# Mutating a nanobody against a cupin domain-containing protein

The target is a cupin domain-containing protein from Actinomycetes.

Target sequence: MAEPRLFLTEPAICLSAAGGVQIATPPRLNLIVGTQLMAVKLVLPAGFDHPWHNHPEHESMGVVVRGRVRMRIGDDDDIELGPGDVWHHPVGVYHSTHAPEEAWVVEMHSPLRPDLVGLQNKE

Starting nanobody, numbered sequentially rather than by an antibody scheme: EVQLVESGGGLVQAGGSLRLSCAASGFTFSNKVMTWYRQAPGKEREWVAAITSDGITLYADSVKGRFTISRDNSKNTVYLQMNSLKPEDTAVYYCNVPIWDSSGEVTEYWGQGTQVTVSS

Folding the sequences together gives this model.
Amino acid sequence: MAEPRLFLTEPAICLSAAGGVQIATPPRLNLIVGTQLMAVKLVLPAGFDHPWHNHPEHESMGVVVRGRVRMRIGDDDDIELGPGDVWHHPVGVYHSTHAPEEAWVVEMHSPLRPDLVGLQNKE
Amino acid sequence: EVQLVESGGGLVQAGGSLRLSCAASGFTFSNKVMTWYRQAPGKEREWVAAITSDGITLYADSVKGRFTISRDNSKNTVYLQMNSLKPEDTAVYYCNVPIWDSSGEVTEYWGQGTQVTVSS
Repeated sequence: MAEPRLFLTEPAICLSAAGGVQIATPPRLNLIVGTQLMAVKLVLPAGFDHPWHNHPEHESMGVVVRGRVRMRIGDDDDIELGPGDVWHHPVGVYHSTHAPEEAWVVEMHSPLRPDLVGLQNKE
Repeated sequence: EVQLVESGGGLVQAGGSLRLSCAASGFTFSNKVMTWYRQAPGKEREWVAAITSDGITLYADSVKGRFTISRDNSKNTVYLQMNSLKPEDTAVYYCNVPIWDSSGEVTEYWGQGTQVTVSS
């Protein structure tokens, strides 16, 4: 079965920092930016941890493509997501994500993430 | 060498206006997304506005309707027109451009910033 093709940035971008904030377990990403929404394919390294945070001005939905991730969303118990499972991060709701082993996910954001749109900037 | 130089900051009374400029050099400006961030004392840096190479503009909710981002590719300059300023707009304003290379490594370039102070 052929891999899904994302016609985004190539090669994948190593996201070691965004908006001046260093990222300790940098994922690799590709992105497509539309006018009202964007999609990000993420390869989360083993041990990836994005701690408790929220996004006051946007929401996201995503799907696990490969591997497993553990999430906490709002006041709910931790959940484990595997391939084909989908999540929703509502506007302003705190959440966290952990990947004990490498995982691949696609996450869609609306409105556009201004901290990510600049990643279209190739040398 | 990539350089970003902000100017146009200052002290202004609430309700006033300022226009910030960011002069860019050392890279191909016309095809880059350019972004303004700000940082108030004791707070994390936050994004304010972005403009794509084809002129699509994005704004933080806190500034929509009051701030306008624009660019002039002939001068390699991005602007931020700030109207109806409020004391909570007080911050150092930074111009930013992230650029990634063919190996996938991203370098974020920042200017030194320009201080905007809005008195009540």

All structures and binding outcomes described here are computed predictions, not measurements.

## 1. P98T

The first mutant carries P98T in CDR3. The proline rests on target G118 and makes a backbone hydrogen bond to target N121. Owing to this mutation, the complex is predicted to strengthen.

T98 keeps the bond but leaves G118. Binder I99 and D101 gain contact with target N121 and E123, respectively, while binder K32 loses a hydrogen bond to target K122. Removing the rigid ring may let the loop settle against the target's tail. This mutant becomes the current lead.

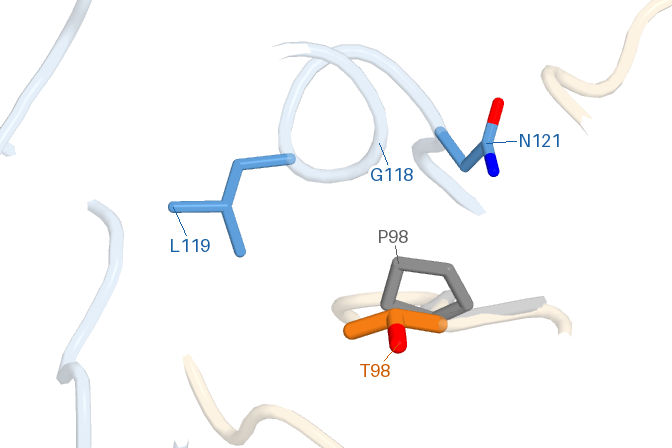
P98T beside target G118, L119 and N121, with the old side chain gray, the new one orange and target residues blue. Each close-up shows one of several predicted models, with close polar atoms joined by dashes; the discussion ignores those that don't recur across predictions.

## 2. L58I and E108G

L58, in CDR2, touches target L112, P114 and V117. E108, in CDR3, lies along target A17 to G19 and hydrogen bonds to the backbone of G19 and G20. Applied to the current lead, L58I and E108G strongly disfavor predicted binding.

No reliable pose emerges. Glycine cannot supply side-chain hydrogen bonds, and isoleucine branches differently from leucine, so either could be responsible.

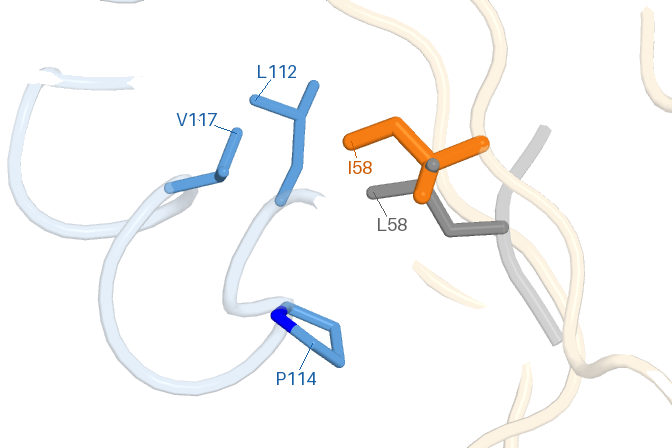
L58I beside target L112, P114 and V117.

## 3. D101Y and G104I

In CDR3, D101 touches target E123 despite their like charges, and G104 pairs backbone to backbone with target C14. The D101Y and G104I mutant is expected to associate far less readily than the current lead.

It cannot be placed with confidence. A branched residue at 104 may distort the backbone pairing, though the bulky tyrosine could also interfere.

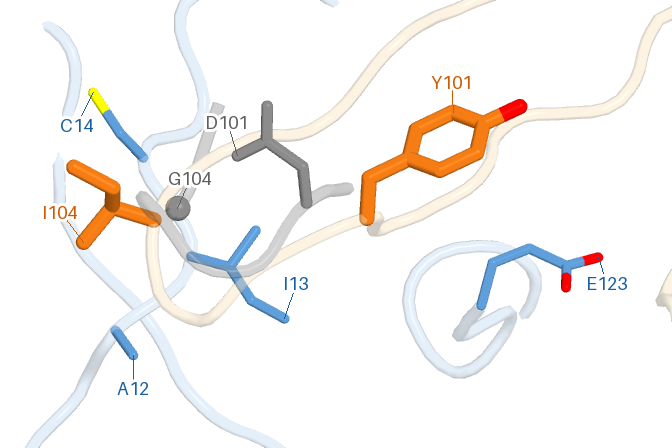
G104I and D101Y with target A12, I13, C14 and E123.

## 4. L58W and E108Q

L58W enlarges the residue facing target L112, P114 and V117, and E108Q neutralizes the one bonded to target G19 and G20. With these mutations, the modelled complex weakens greatly.

Again the pose is uncertain. Tryptophan may crowd the hydrophobic patch, and an amide generally accepts hydrogen bonds less strongly than a carboxylate.

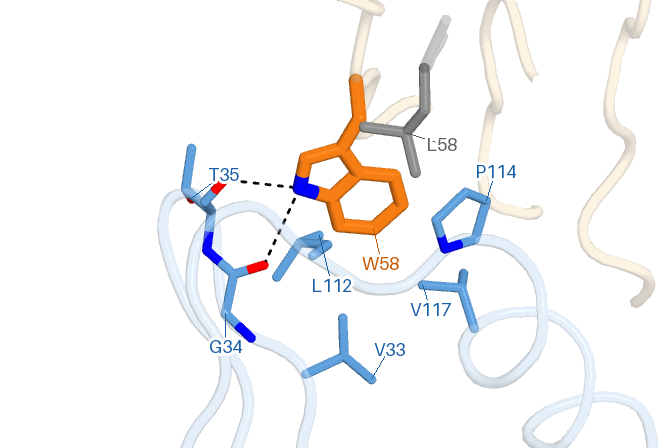
L58W among target V33, G34, T35, L112, P114 and V117.

## 5. V33I and W100S

Binder V33, in CDR1, touches V117 and G118 of a target helix. W100, in CDR3, covers target A12, I13 and K122 and bonds to the backbone of L119, N121 and E123. Together, V33I and W100S favor predicted binding.

I33 additionally reaches target Q120. S100 gives up the tryptophan's packing and L119 bond, but keeps the backbone pairing and adds a bond to the N121 backbone. Binder K32 regains its bond to target K122, and binder I99 shifts from N121 to K122. Fuller helix packing, a closer fit to the tail, or both may explain the gain. Both mutations join the current lead.

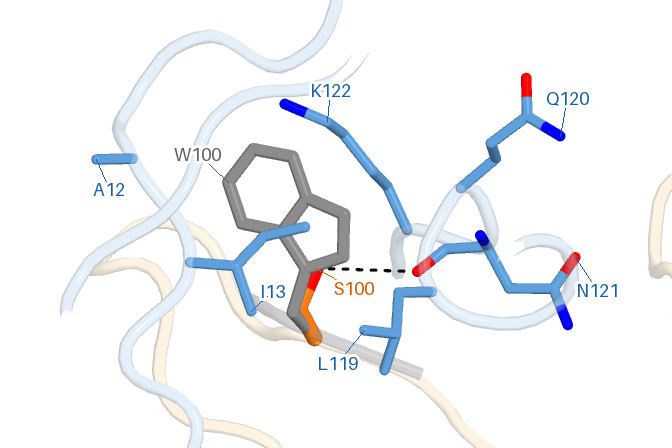
W100S with target A12, I13 and L119 to K122.

## 6. I33V and E108Y

I33V shortens the side chain on target V117, G118 and Q120, while E108Y replaces the carboxylate bonded to target G19 and G20. This mutant is predicted to bind less readily than the current lead.

The valine misses Q120. Y108 touches target A18 and G19 without the hydrogen bonds, binder W110 leaves that loop, and binder D61 loses its bond to target E57. Aromatic packing seems a poor substitute for the carboxylate, although the valine may share the cost.

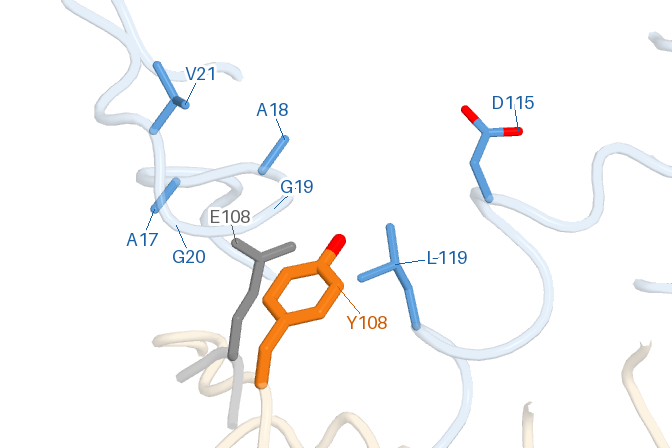
E108Y beside target A17 to V21.

## 7. E105D and V106I

In CDR3, E105 only grazes target C14, and V106 rests on target I13. Owing to E105D and V106I, the computed complex strengthens.

D105 remains peripheral, while I106 now sits against target L15. A better hydrophobic fit is plausible, but the mutations are not tested separately. Both are carried forward.

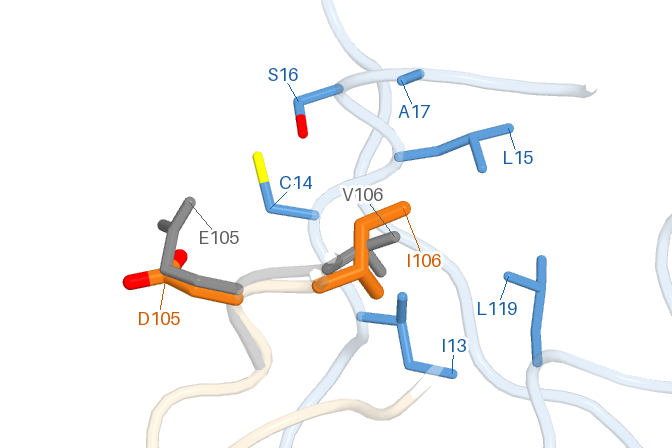
V106I and E105D with target I13 to A17 and L119.

## 8. S102D and E108P

S102, in CDR3, brushes target P11 and E123, while E108 holds the target loop from A17 to G20. Applied to the current lead, S102D and E108P sharply disfavor modelled binding.

D102 merely skims P11, and P108 has no lasting contact. Binder W110 loses target G19 and G20, and binder D61 no longer packs against target E57. Release of the loop is the likelier cause, since proline's side chain cannot hydrogen bond.

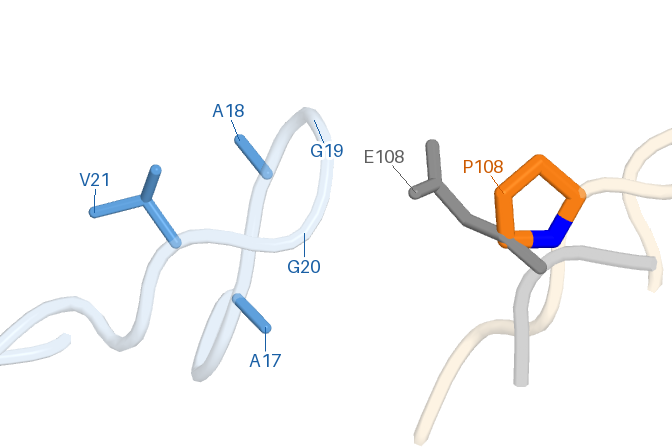
E108P beside target A17 to V21.

## 9. I33N and S102I

I33N makes the residue on target V117, G118 and Q120 polar, and S102I changes one at the fringe of target P11 and E123. The mutant is expected to associate less readily than the current lead.

N33 trades packing for hydrogen bonds to Q120 and the V117 backbone, while I102 stays marginal. The new bonds may not repay the lost packing and the cost of removing water from an amide.

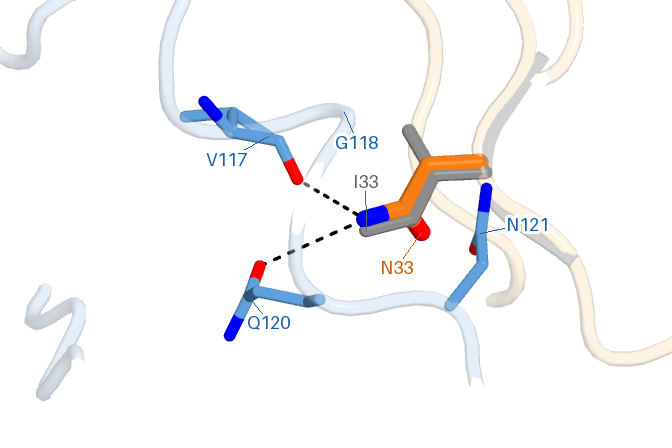
I33N with target V117, G118, Q120 and N121.

## 10. I33E and D101N

I33E puts a charge where isoleucine meets the target helix, and D101N removes one beside target E123. Through these mutations, the predicted complex weakens.

E33 still touches target V117 and G118 and bonds to the G118 backbone, but loses Q120. Binder L58 also loses V117. Since N101 keeps its contact, a charge on the hydrophobic patch is the more likely problem.

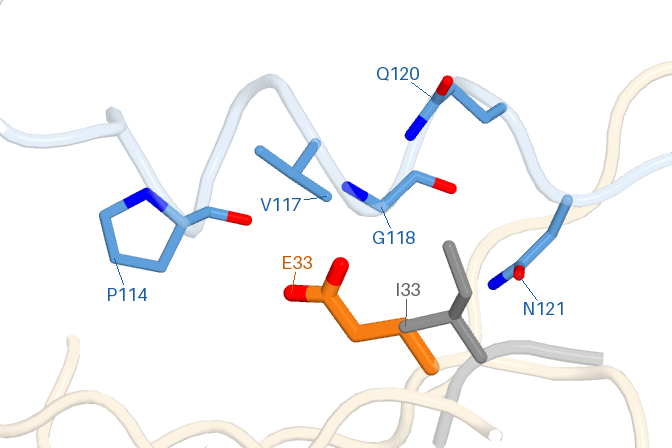
I33E with target P114, V117, G118, Q120 and N121.

## 11. I33A and I106S

I33 lies against the target helix and I106 against target L15. Trimming both, through I33A and I106S, heavily disfavors computed binding.

A33 retains only its backbone bond to target N121. S106 exchanges L15 for a hydrogen bond to the target C14 backbone, and binder E108 gains contact with target G19. These additions apparently cannot replace hydrophobic packing at both sites.

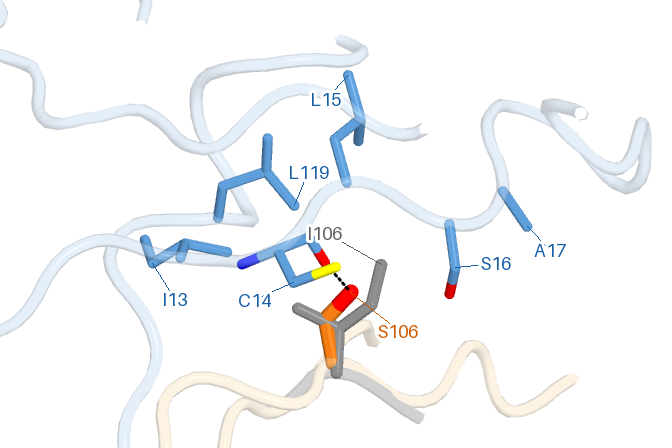
I106S with target I13 to A17 and L119.

## 12. I33A and S100T

I33A again shortens the helix contact, now alongside S100T at the serine bonded to target N121 and E123. This mutant is predicted to associate less readily than the current lead.

A33 loses its packing, and binder I99 loses target K122. T100 keeps the serine's bonds, touches target I13 and bonds to the L119 backbone. The drop is smaller than in mutant 11, so I106S may add a penalty there, or S100T may compensate here.

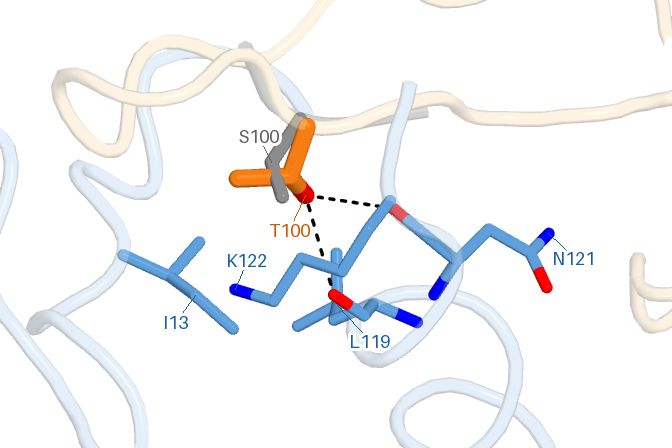
S100T with target I13, L119, N121 and K122.

## 13. D54E

D54E lengthens a CDR2 residue that has no persistent target contact. After this mutation, the modelled complex stays about as stable as before.

E54 likewise finds no partner, which probably explains the neutral result. The current lead keeps D54.

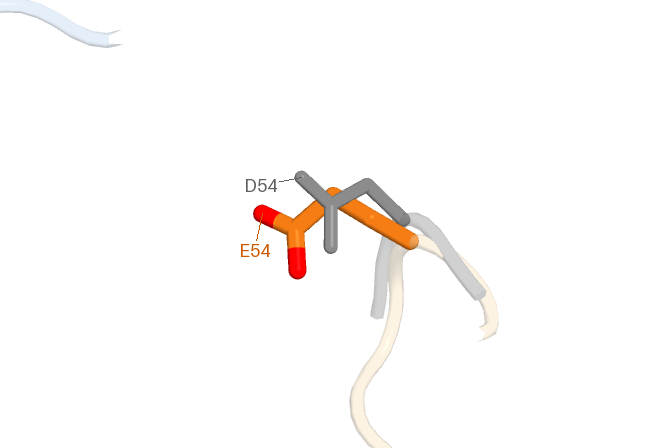
D54E, with no target residue near enough to draw.

## 14. I33L and S102D

I33L moves the branch point of the side chain on target V117, G118 and Q120. S102D alters the serine skimming target P11 and E123. Applied to the current lead, the pair disfavors predicted binding.

L33 misses Q120, binder L58 loses V117, and D102 remains marginal. Shape seems to matter at 33 beyond hydrophobicity, though the added charge at 102 could contribute.

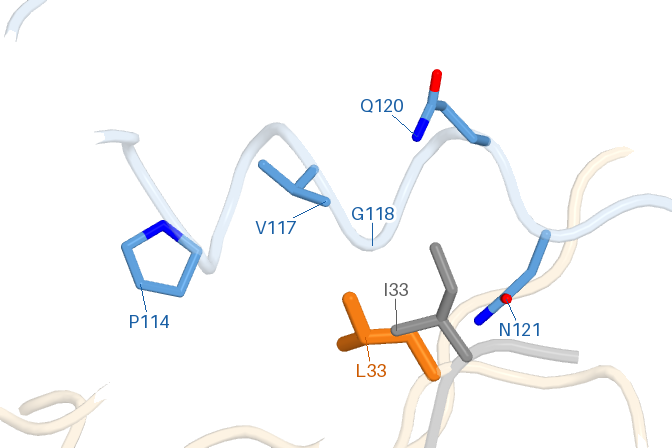
I33L with target P114, V117, G118, Q120 and N121.

## 15. V97T and S100G

In CDR3, V97 scarcely meets target N121, while S100 bonds to both N121 and E123. The V97T and S100G mutant is expected to bind far less readily than the current lead.

There is no dependable pose to explain why. Glycine may loosen the paired backbone, or threonine may disturb the loop's base.

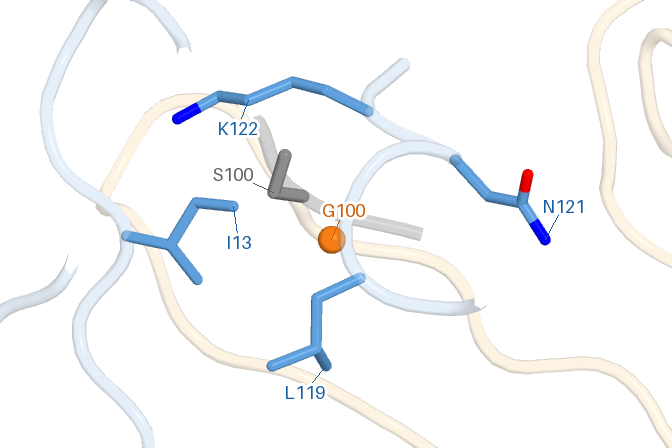
S100G with target I13, L119, N121 and K122.

## 16. I33V and I106V

I33V and I106V restore the starting valines at the contacts with the target helix and target L15. Owing to these reversions, the computed complex weakens.

Binder V33 loses target Q120, and V106 leaves L15 for glancing contacts nearby. The extra carbon of isoleucine appears useful at one or both positions.

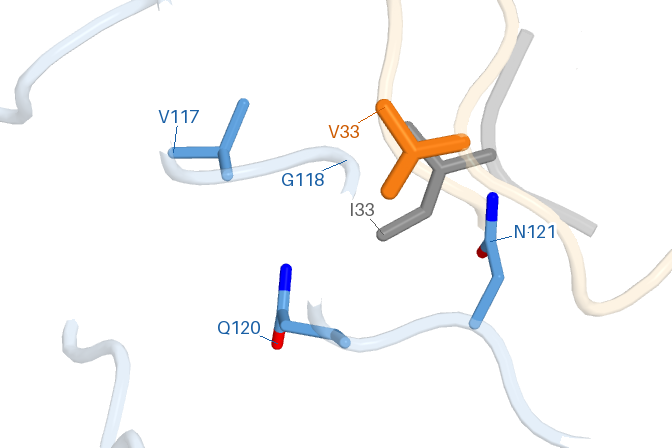
I33V with target V117, G118, Q120 and N121.

## 17. I33S and S103F

I33S shrinks the helix contact, and S103F enlarges a CDR3 residue that grazes target P11 and A12. In the current lead, these mutations disfavor modelled binding.

S33 keeps only its backbone bond to target N121. F103 gains a backbone bond to target R28, which presumably does not offset the missing helix packing.

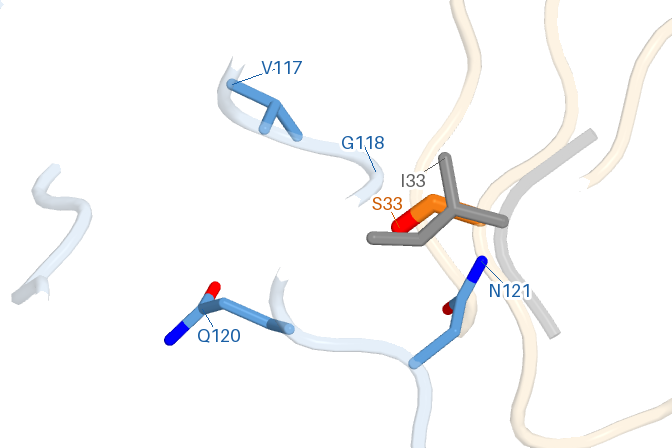
I33S with target V117, G118, Q120 and N121.

## 18. G104W and E108D

G104 pairs with the backbone of target C14, and E108 reaches that of target G19 and G20. The G104W and E108D mutant is predicted to associate much less readily than the current lead.

No trustworthy pose results. Tryptophan may not suit the glycine's space or conformation, and aspartate may be too short to reach the loop.

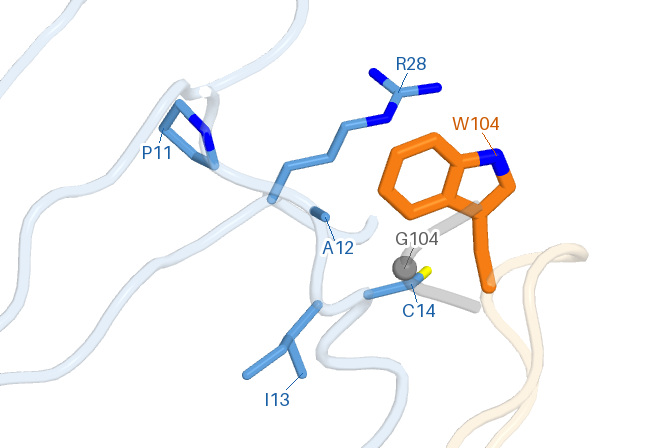
G104W with target P11 to C14 and R28.

## What this target wants from a binder

The best design carries V33I, P98T, W100S, E105D and V106I. It is predicted to bind far better than the start, with a confidently modelled interface.

Final sequence: EVQLVESGGGLVQAGGSLRLSCAASGFTFSNKIMTWYRQAPGKEREWVAAITSDGITLYADSVKGRFTISRDNSKNTVYLQMNSLKPEDTAVYYCNVTISDSSGDITEYWGQGTQVTVSS

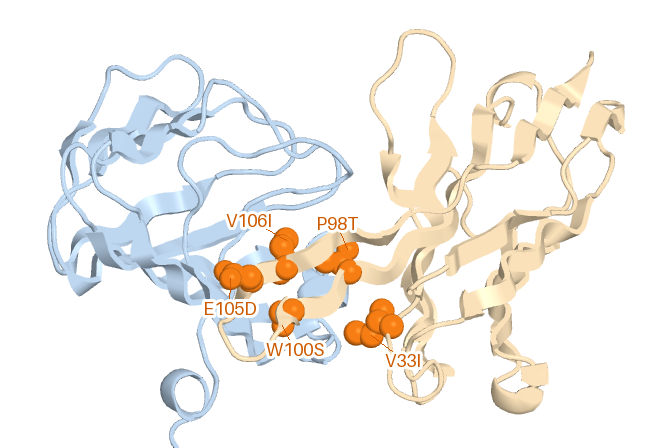
The final complex, with the target pale blue, the binder pale orange and side chains that differ from the start as orange spheres.

The predictions favor isoleucine at binder 33, against target V117, G118 and Q120, and at binder 106, against target L15. They also favor hydrogen bonds to exposed target backbone: binder E108 to G19 and G20, G104 to C14, and S100 to N121 and E123. Threonine is preferred over proline at 98, the only gain traced to a single mutation. Binder L58 adds packing on the helix, and framework Y37, W47 and W110 make further contacts that are not tested by mutation.

Because most mutations come in pairs, the warnings are inferences. The predictions argue against smaller, polar or differently branched residues at 33, smaller ones at 106, bulk at 104, glycine at 100, and replacing L58 or E108. Above all, they favor keeping fitted hydrophobic contacts at 33 and 106 over trading them for extra hydrogen bonds.